# Substitutions at a nanobody's interface with a Ferrimonas protein

## The starting interface

The starting design was a 112-residue nanobody set against helices, strands and loops of a putative DNA-binding domain-containing protein from Ferrimonas. None of the binders was made or tested, and all structures and binding effects are predictions.

Target sequence: MDPLKAFDQRGESAFAQQGEALQQALAIYQQNRQGVTQRAVELTYPLSQTLLGPEHFGPMARAFCHQVEVPRDLNKIGETLLPWLLSQPSGLALCQDFPFLPTLLRYEWAFHRAYYAPNAYPLSLADCDAWLQSPQGQPPWRCHPSLSLLTSRYPLMEIVQCLKALQRGETAELVIDRQPRQTWAIWPSLDAVEQALVTHEQRQLLNWLRRPNPQSLTPALFAPMPELLARGWLAARDN

Starting binder sequence: EVQLVESGGGLVQAGGSLRLSCVASGIDFSFYDMAWYRQPPGNERDWVATIVNVFIHYADSVKGRFTVSRDNAKNTLYLQMNSLEPEDTATYYCWDSEDGIWGQGTLVTVSS

Predicted starting complex, target first:
């Protein structure tokens, strides 16, 4: 019998006669679960943890874990950290102190998703040729579900490399200036998580694939198809 | 330059509805995280709702009454507010995570 369920029945605890010992055991059990879930968040966001330090990141992760519904797959616990942070006055204050923090959190989540992505067969040009020769309606393929796109005015890779250097115990300066917006793709390859800048033409095609619009369907739209296929950014659409 | 412009506010009777719009210019709206906040008169700015990827989260005080949506083709974020109460009276702001900027706000007044 689940002790927590027995506690909820009939408005009175079935364990009232053993109340203090049971309360202590439940408290220890709950502390252990909280430590595991907090550790899962810390492992998802190692660069953000390095940026903020343990004195800020630890309490933030703990508060998050107390307020969020814990998923069955703890690899997914971090998915809602950023939206939760934005709901908190202290989280909004952190984003004012570190304007690139949302970008970094989005990057680390994208990396985590790609790292744990299931294997998938690559889509080939031959799989696409029939539709491309006479494009109508929705293509039988889509953006790969493990592909993440991230647009930012902050120098994402410089930030990431600086924080990785700090994790290695190296001296590094983090000087962040705004720049023209860039879009990054983050996706799994066979051996690694990959990232690359997305060109304007690639972004236009990827946006169209997410919500196909016949009025914007032109042959030039598909010019970047060979590179999208070579990088594994496309997958078959389910029947 | 990025701008966020809220509209659709006004005076409404308790129990009524309004739809707020936040039009973004100077950004590609498709990949941005957005939020709605509100500032009641004489009080601090409160979180209302956030849209990040496919996740939409609401403050408990508005859950079930307010709905967030976006139209990426129009670069517009919407806040549909139903069953309005006098405590919903506030200036409503949209916020964009990429630039960390606020719109100028749109005032909603709910009368008894």
């Amino acid at each position: 019998m689940d002790p927590l369920k027995a506690f909820d029945q009939r408005g009175e605890s079935a364990f009232a006669q053993q109340g203090e010992a049971l309360q202590q055991a439940l408290a220890i059990y709950q502390q252990n679960r909280q430590g595991v879930t907090q550790r899962a968040v810390e492992l998802t966001y190692p660069l953000s943890q390095t940026l903020l330090g343990p004195e800020h990141f630890g309490p933030m992760a703990r508060a998050f874990c107390h307020q969020v519904e814990v998923p069955r797959d703890l690899n997914k616990i971090g998915e809602t950290l950023l939206p939760w942070l934005l709901s908190q006055p202290s989280g909004l204050a952190l984003c004012q102190d570190f304007p690139f923090l949302p970008t970094l959190l989005r990057y680390e989540w994208a990396f985590h998703r790609a790292y744990y992505a299931p294997n998938a067969y690559p889509l080939s040009l031959a799989d696409c040729d029939a539709w491309l020769q006479s494009p109508q309606g929705q293509p039988p393929w889509r953006c790969h579900p493990s592909l993440s796109l991230l647009t930012s005015r902050y120098p994402l890779m410089e930030i990431v490399q600086c924080l990785k250097a700090l994790q290695r115990g190296e001296t590094a300066e983090l000087v962040i200036d705004r720049q023209p917006r860039q879009t990054w793709a983050i996706w799994p390859s066979l051996d690694a998580v990959e990232q690359a800048l997305v060109t304007h033409e690639q972004r236009q095609l990827l946006n169209w694939l997410r919500r196909p619009n016949p009025q914007s369907l032109t042959p030039a739209l598909f010019a970047p198809m060979p590179e999208l296929l070579a990088r594994g950014w496309l997958a078959a659409r389910d029947n | 330059e990025v701008q966020l412009v809220e509209s659709g506010g006004g005076l409404v009777q308790a129990g009524g509805s309004l739809r707020l719009s936040c039009v973004a210019s100077g950004i590609d709206f498709s990949f941005y995280d957005m939020a709605w906040y509100r500032q009641p008169p004489g009080n601090e700015r409160d979180w209302v709702a956030t849209i990040v990827n496919v996740f939409i989260h609401y403050a408990d005080s508005v859950k079930g009454r307010f709905t967030v949506s976006r139209d990426n083709a129009k670069n517009t974020l919407y806040l549909q507010m139903n069953s309005l109460e006098p405590e919903d009276t506030a200036t409503y702001y949209c916020w964009d995570s990429e630039d960390g900027i606020w719109g100028q706000g749109t005032l909603v007044t709910v009368s008894s």

Numbering is sequential along each chain and follows no antibody scheme. Target residues are labelled as such, and all others belong to the binder.

CDR1 and CDR3 faced an arginine-rich surface. D28 formed a salt bridge with target R203, D33 and E98 with target R106, and D99 with target R153, R178 and R181. CDR2 lay against a helix at target E79, T80 and P83, while Y37, W47, W95 and W102 covered target L86, S87 and L92. Each mutant was built on the running best, initially this design.

## The CDR loops and their partners

The first mutant carried G100N, at a CDR3 glycine with no consistent target contact. Judged against the running best, its predicted hold on the target was neither firmer nor looser. N100 only grazed target Q96, probably too lightly to matter, and the glycine was kept.

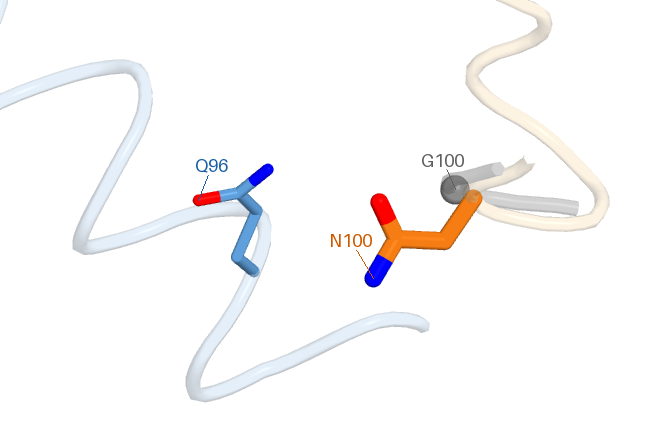
G100N beside target Q96, with the old side chain in gray, the new one in orange and the target in blue. Dashes in these pictures mark polar contacts in a single prediction; the text goes by what most predictions agree on, which may be fewer bonds.

F31V and V52W were made together. F31 had rested against target L149, R203 and N207, and V52 against target P83. Swapping in the pair was predicted to leave an equally good binder. Neither new side chain could be placed reliably, so the contacts offered no explanation, and the starting design stayed.

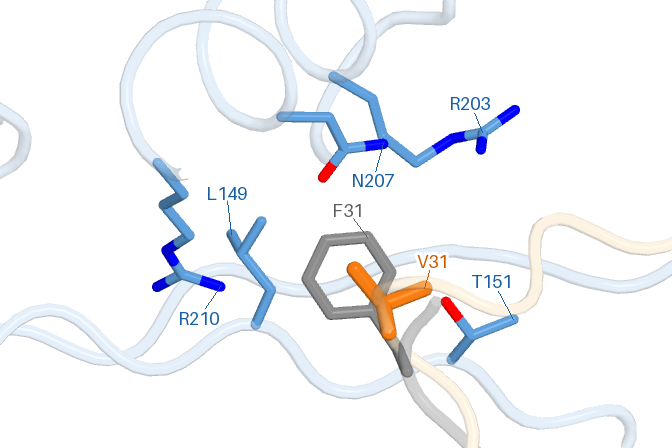
F31V with target L149, T151, R203, N207 and R210.

The next mutant combined S30G and E98R. S30 had brushed target N207 and R210, while E98 had paired with target R106, leaned on target S152 and hydrogen-bonded to the backbone of target R153. Predicted affinity decreased relative to the running best, and both substitutions were dropped. The new residues' positions were uncertain. Reversing a charge beside target R106 plausibly replaced attraction with repulsion, although a more flexible CDR1 could also have contributed.

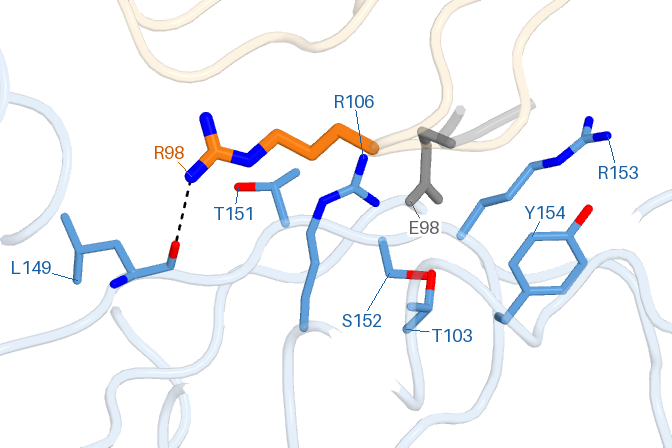
E98R among target T103, R106, L149, T151, S152, R153 and Y154.

S30E and F55I replaced the same lightly engaged serine and a CDR2 phenylalanine that lay against target E79. The mutant's modelled hold on the target was firmer than that of the running best, and both substitutions were carried forward. E30 formed a salt bridge with target R211, and I55 kept the contact with target E79. An added acid on this basic surface was a likely reason, but the two effects were not separated.

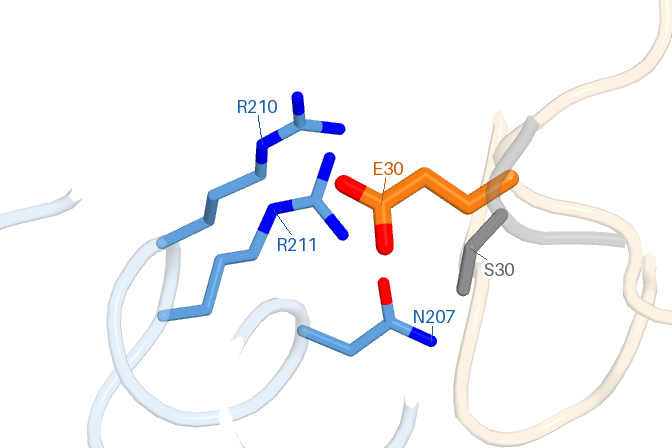
S30E with target N207, R210 and R211.

Y32R and S97R introduced arginines into CDR1 and CDR3. Y32 had contacted target T151 and hydrogen-bonded to target R181, and S97 had sat against target P102. The exchange was predicted to give a weaker binder and was not kept. Neither arginine had a well-defined placement. Repulsion from the target's own arginines, or crowding where the small serine had been, could account for the loss.

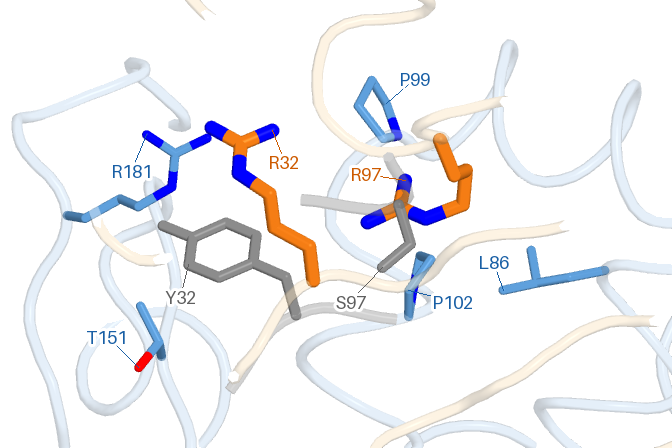
S97R and Y32R with target L86, P99, P102, T151 and R181.

D28E was paired with D99S. In the running best, D28 formed a salt bridge with target R203 and a hydrogen bond to target N207, and D99 paired with target R178 and R181. Computed affinity was maintained, and the running best stood. E28 preserved the bridge to target R203, whereas S99 merely skimmed target R178. The salt bridges of D99 may therefore have been worth little, unless D28E compensated for them.

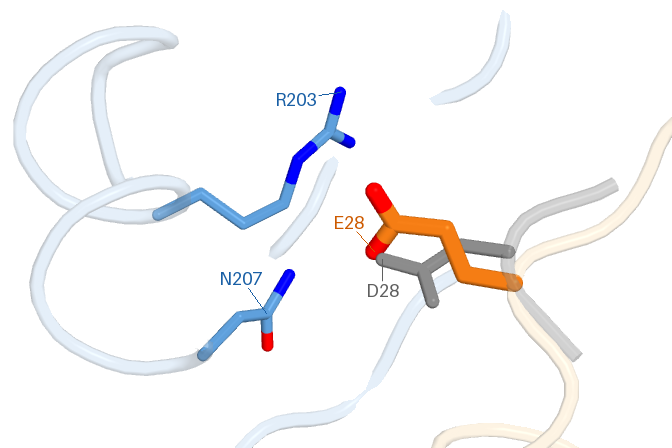
D28E with target R203 and N207.

## CDR1 and CDR2 along the target's strands and helices

F31L was made alone, replacing the ring that lay on target L149, R203 and N207. Compared with the running best, the predicted hold on the target was firmer, and the leucine was adopted. L31 settled against target T151 and R203. A smaller, more flexible hydrophobic side chain probably fitted better between the target's strand and helix.

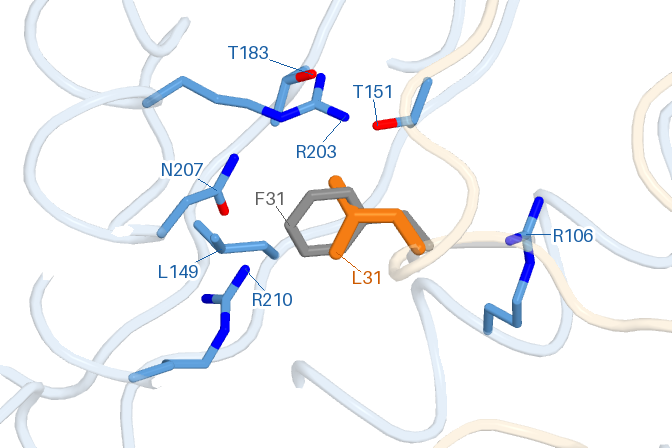
F31L among target R106, L149, T151, T183, R203, N207 and R210.

E30D and Y32D changed the residues on either side of that leucine. By this stage E30 only brushed target N207 and R210, and Y32 lay against target R181 and hydrogen-bonded to it. Swapping in the aspartates was predicted to make a much stronger binder, which became the running best.

D30 formed a salt bridge with target R203 and a hydrogen bond to target N207, and D32 paired with target R181. That arginine also gained a salt bridge from D96 and packing from I27 and E98, while D28 lost target R203 and L31 lost target T151. The short acids seemed to match the nearby positive charges better, although neither substitution could be credited alone.

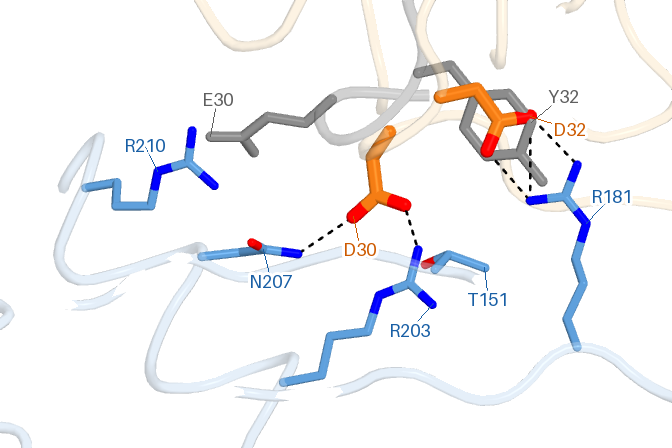
E30D and Y32D with target T151, R181, R203, N207 and R210.

L31V and I55M followed. L31 had packed against target L149 and R203, with its backbone hydrogen-bonded to target R106, and I55 had rested on target E79. With the running best as reference, predicted affinity decreased, and the mutant was set aside. V31 still contacted target L149, T151 and R203, but M55 scarcely reached target E79. Poorer packing at either site was possible, though the contacts did not clearly explain the result: D28 regained its bridge to target R203, and E98 picked up target S152 and Y154.

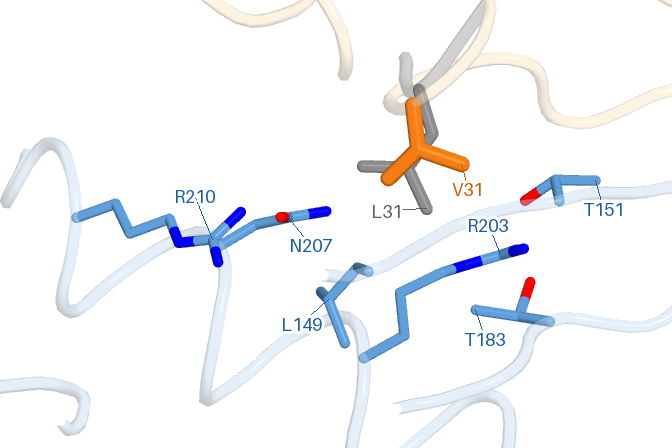
L31V with target L149, T151, T183, R203, N207 and R210.

D33T and V52Q replaced an aspartate paired with target R106 and a valine lying on target L82 and P83. This mutant's computed hold was firmer than that of the running best, which it replaced. T33 packed against target L82, Q52 stayed on target P83, W47 reached target L86, and the D28 backbone hydrogen-bonded to target R181. I55 lost target E79, and E98 lost target R181. Better packing along the helix may have outweighed the lost salt bridge, especially as E98 still paired with target R106, but each substitution's share was unresolved.

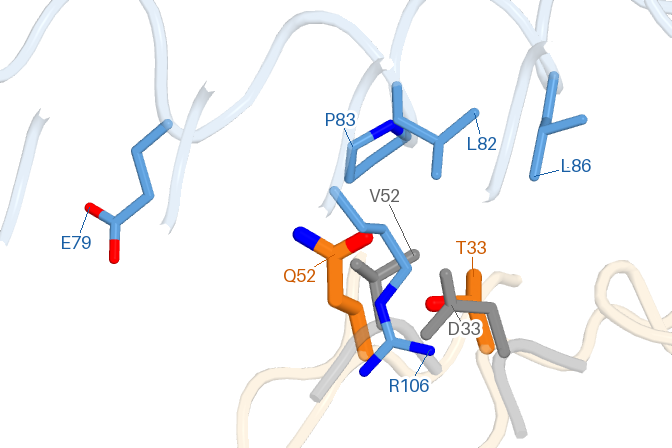
V52Q and D33T with target E79, L82, P83, L86 and R106.

## CDR1 and CDR3 around target R181 and P102

D32G was combined with V54R. D32 had formed a salt bridge with target R181, and V54 in CDR2 had no persistent target contact. The pair was predicted to leave a weaker binder and was discarded. G32 only grazed target R106, and R54 found no stable partner. D30 also lost its bridge to target R203, and W95 its contact with target L92. Removal of the aspartate was the likelier cause, although the added positive charge could have played a part.

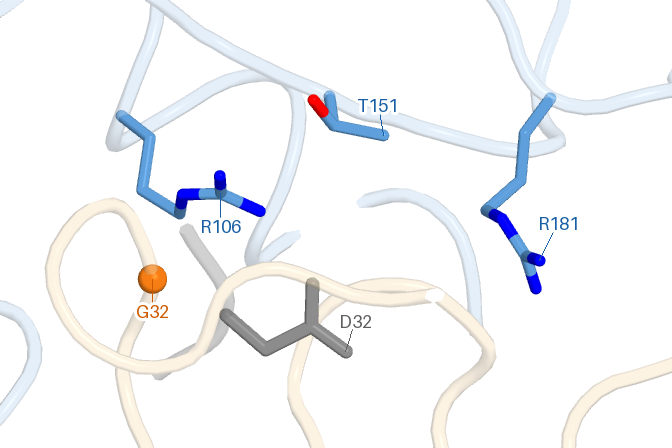
D32G with target R106, T151 and R181.

M34I and S97A altered a CDR1 methionine with no lasting target contact and the serine beside target P102. Predicted affinity was maintained, and the running best was unchanged. I34 likewise stayed clear of the target, and A97 preserved the packing on target P102. N53 gained a hydrogen bond to target R106, and the D28 backbone switched its hydrogen bond from target R181 to target R203, apparently with little net effect.

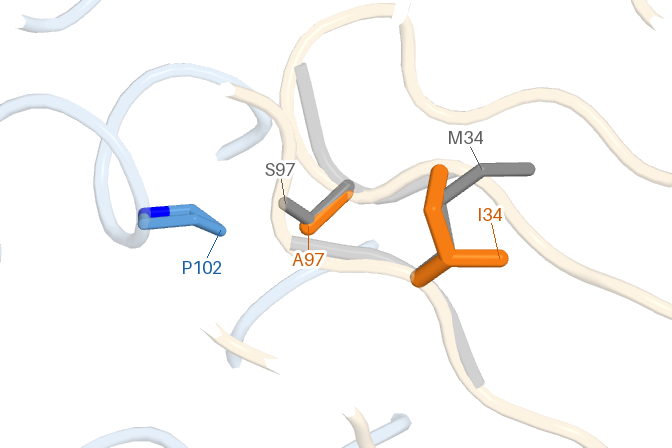
S97A and M34I with target P102.

D32K, made alone, exchanged the aspartate paired with target R181 for a lysine. Judged against the running best, the modelled hold on the target was far looser, and D32 was retained. K32 placed a positive charge close to target R181. D30 and L31 lost their respective salt bridge and packing with target R203, and the D28 backbone lost its bond to target R181, while E1 gained a bridge to target R153. Repulsion at this one position probably unsettled much of CDR1.

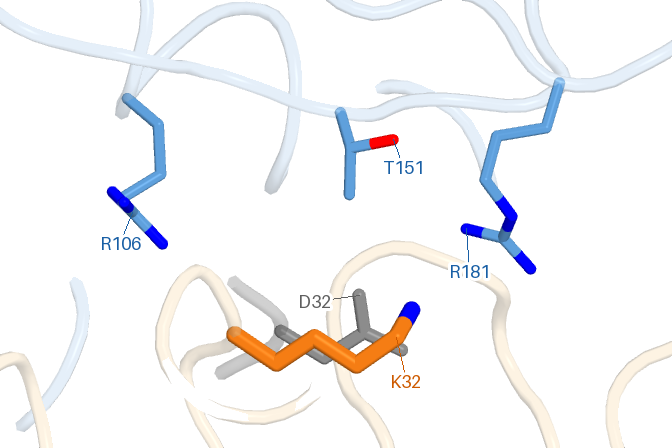
D32K with target R106, T151 and R181.

S97A was then examined by itself, again replacing the serine that sat against target P102. The substitution was predicted to leave an equally good binder, and it was not carried forward. A97 made the same contact, which suggested that the hydroxyl was dispensable. The backbone hydrogen bond from D28 to target R181 disappeared without evident cost.

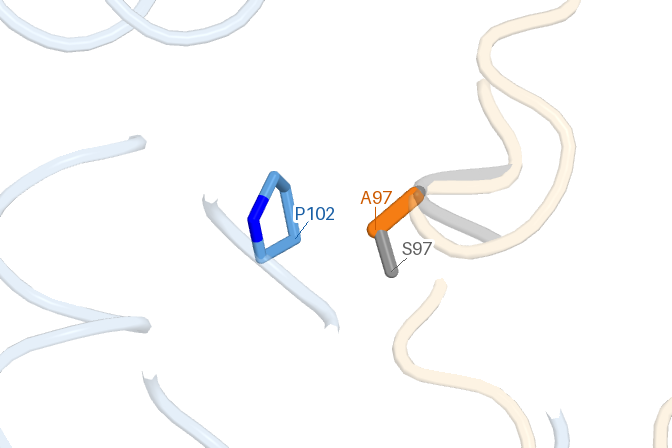
S97A beside target P102.

D28G and D99A removed acids from CDR1 and CDR3. D28 had hydrogen-bonded to target R181 through its backbone, and D99 had formed salt bridges with target R153, R178 and R181. Computed affinity was maintained relative to the running best, which stayed in place. G28 lightly touched target T151, R181 and R203, A99 made only a backbone hydrogen bond to target R153, and D96 lost its bridge to target R181. New contacts, including hydrogen bonds from T33 to target R106 and from the I27 backbone to target R181, may have compensated. Salt bridges can also yield little net benefit, because the charges must shed water to pair.

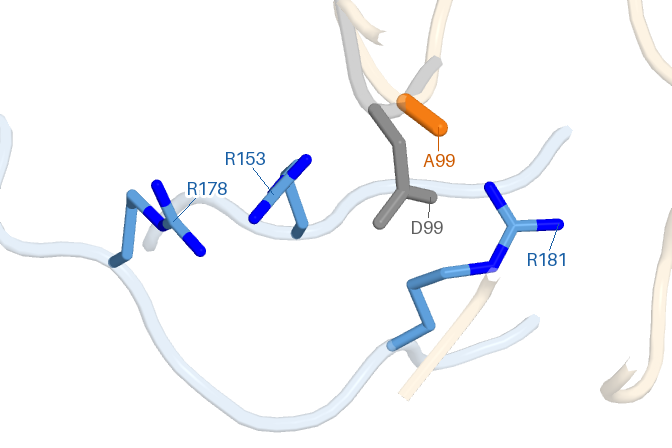
D99A with target R153, R178 and R181.

## The interface as a whole

The best design overall carried S30D, F31L, Y32D, D33T, V52Q and F55I. It was predicted to bind far more strongly than the starting design, and its interface was modelled with confidence.

Final binder sequence: EVQLVESGGGLVQAGGSLRLSCVASGIDFDLDTMAWYRQPPGNERDWVATIQNVIIHYADSVKGRFTVSRDNAKNTLYLQMNSLEPEDTATYYCWDSEDGIWGQGTLVTVSS

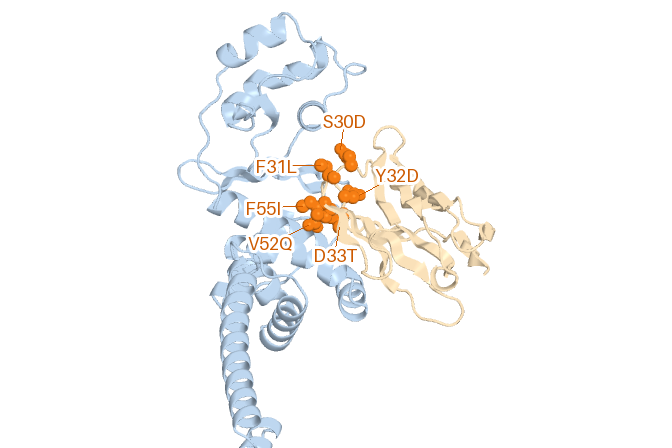
The final complex, with the target in pale blue, the binder in pale orange and the side chains that differ from the start as orange spheres.

The predictions favored a CDR1 with short acids flanking a hydrophobic residue: D30 facing target R203 and N207, L31 against target L149 and R203, and D32 paired with target R181. Single substitutions supported leucine over phenylalanine at position 31 and, strongly, aspartate over lysine at position 32. Uncharged T33 and Q52 were favored as a pair against target L82 and P83. E98 supplied the acid for target R106, and either serine or alanine suited position 97. The aromatic Y37, W47, W95 and W102 covered the patch around target L86 and L92, although they were never varied.

Placement of negative charge appeared to matter more than its amount, since the acids at positions 28, 33 and 99 were each removed in double mutants without predicted loss. Every mutant that added arginine or lysine, whether at position 32, 54, 97 or 98, was predicted to bind more weakly, though only D32K isolated the effect. The predictions therefore favored keeping acids at positions 30, 32 and 98 and leucine at position 31, and avoiding positive charge opposite the target's arginines, above all target R181.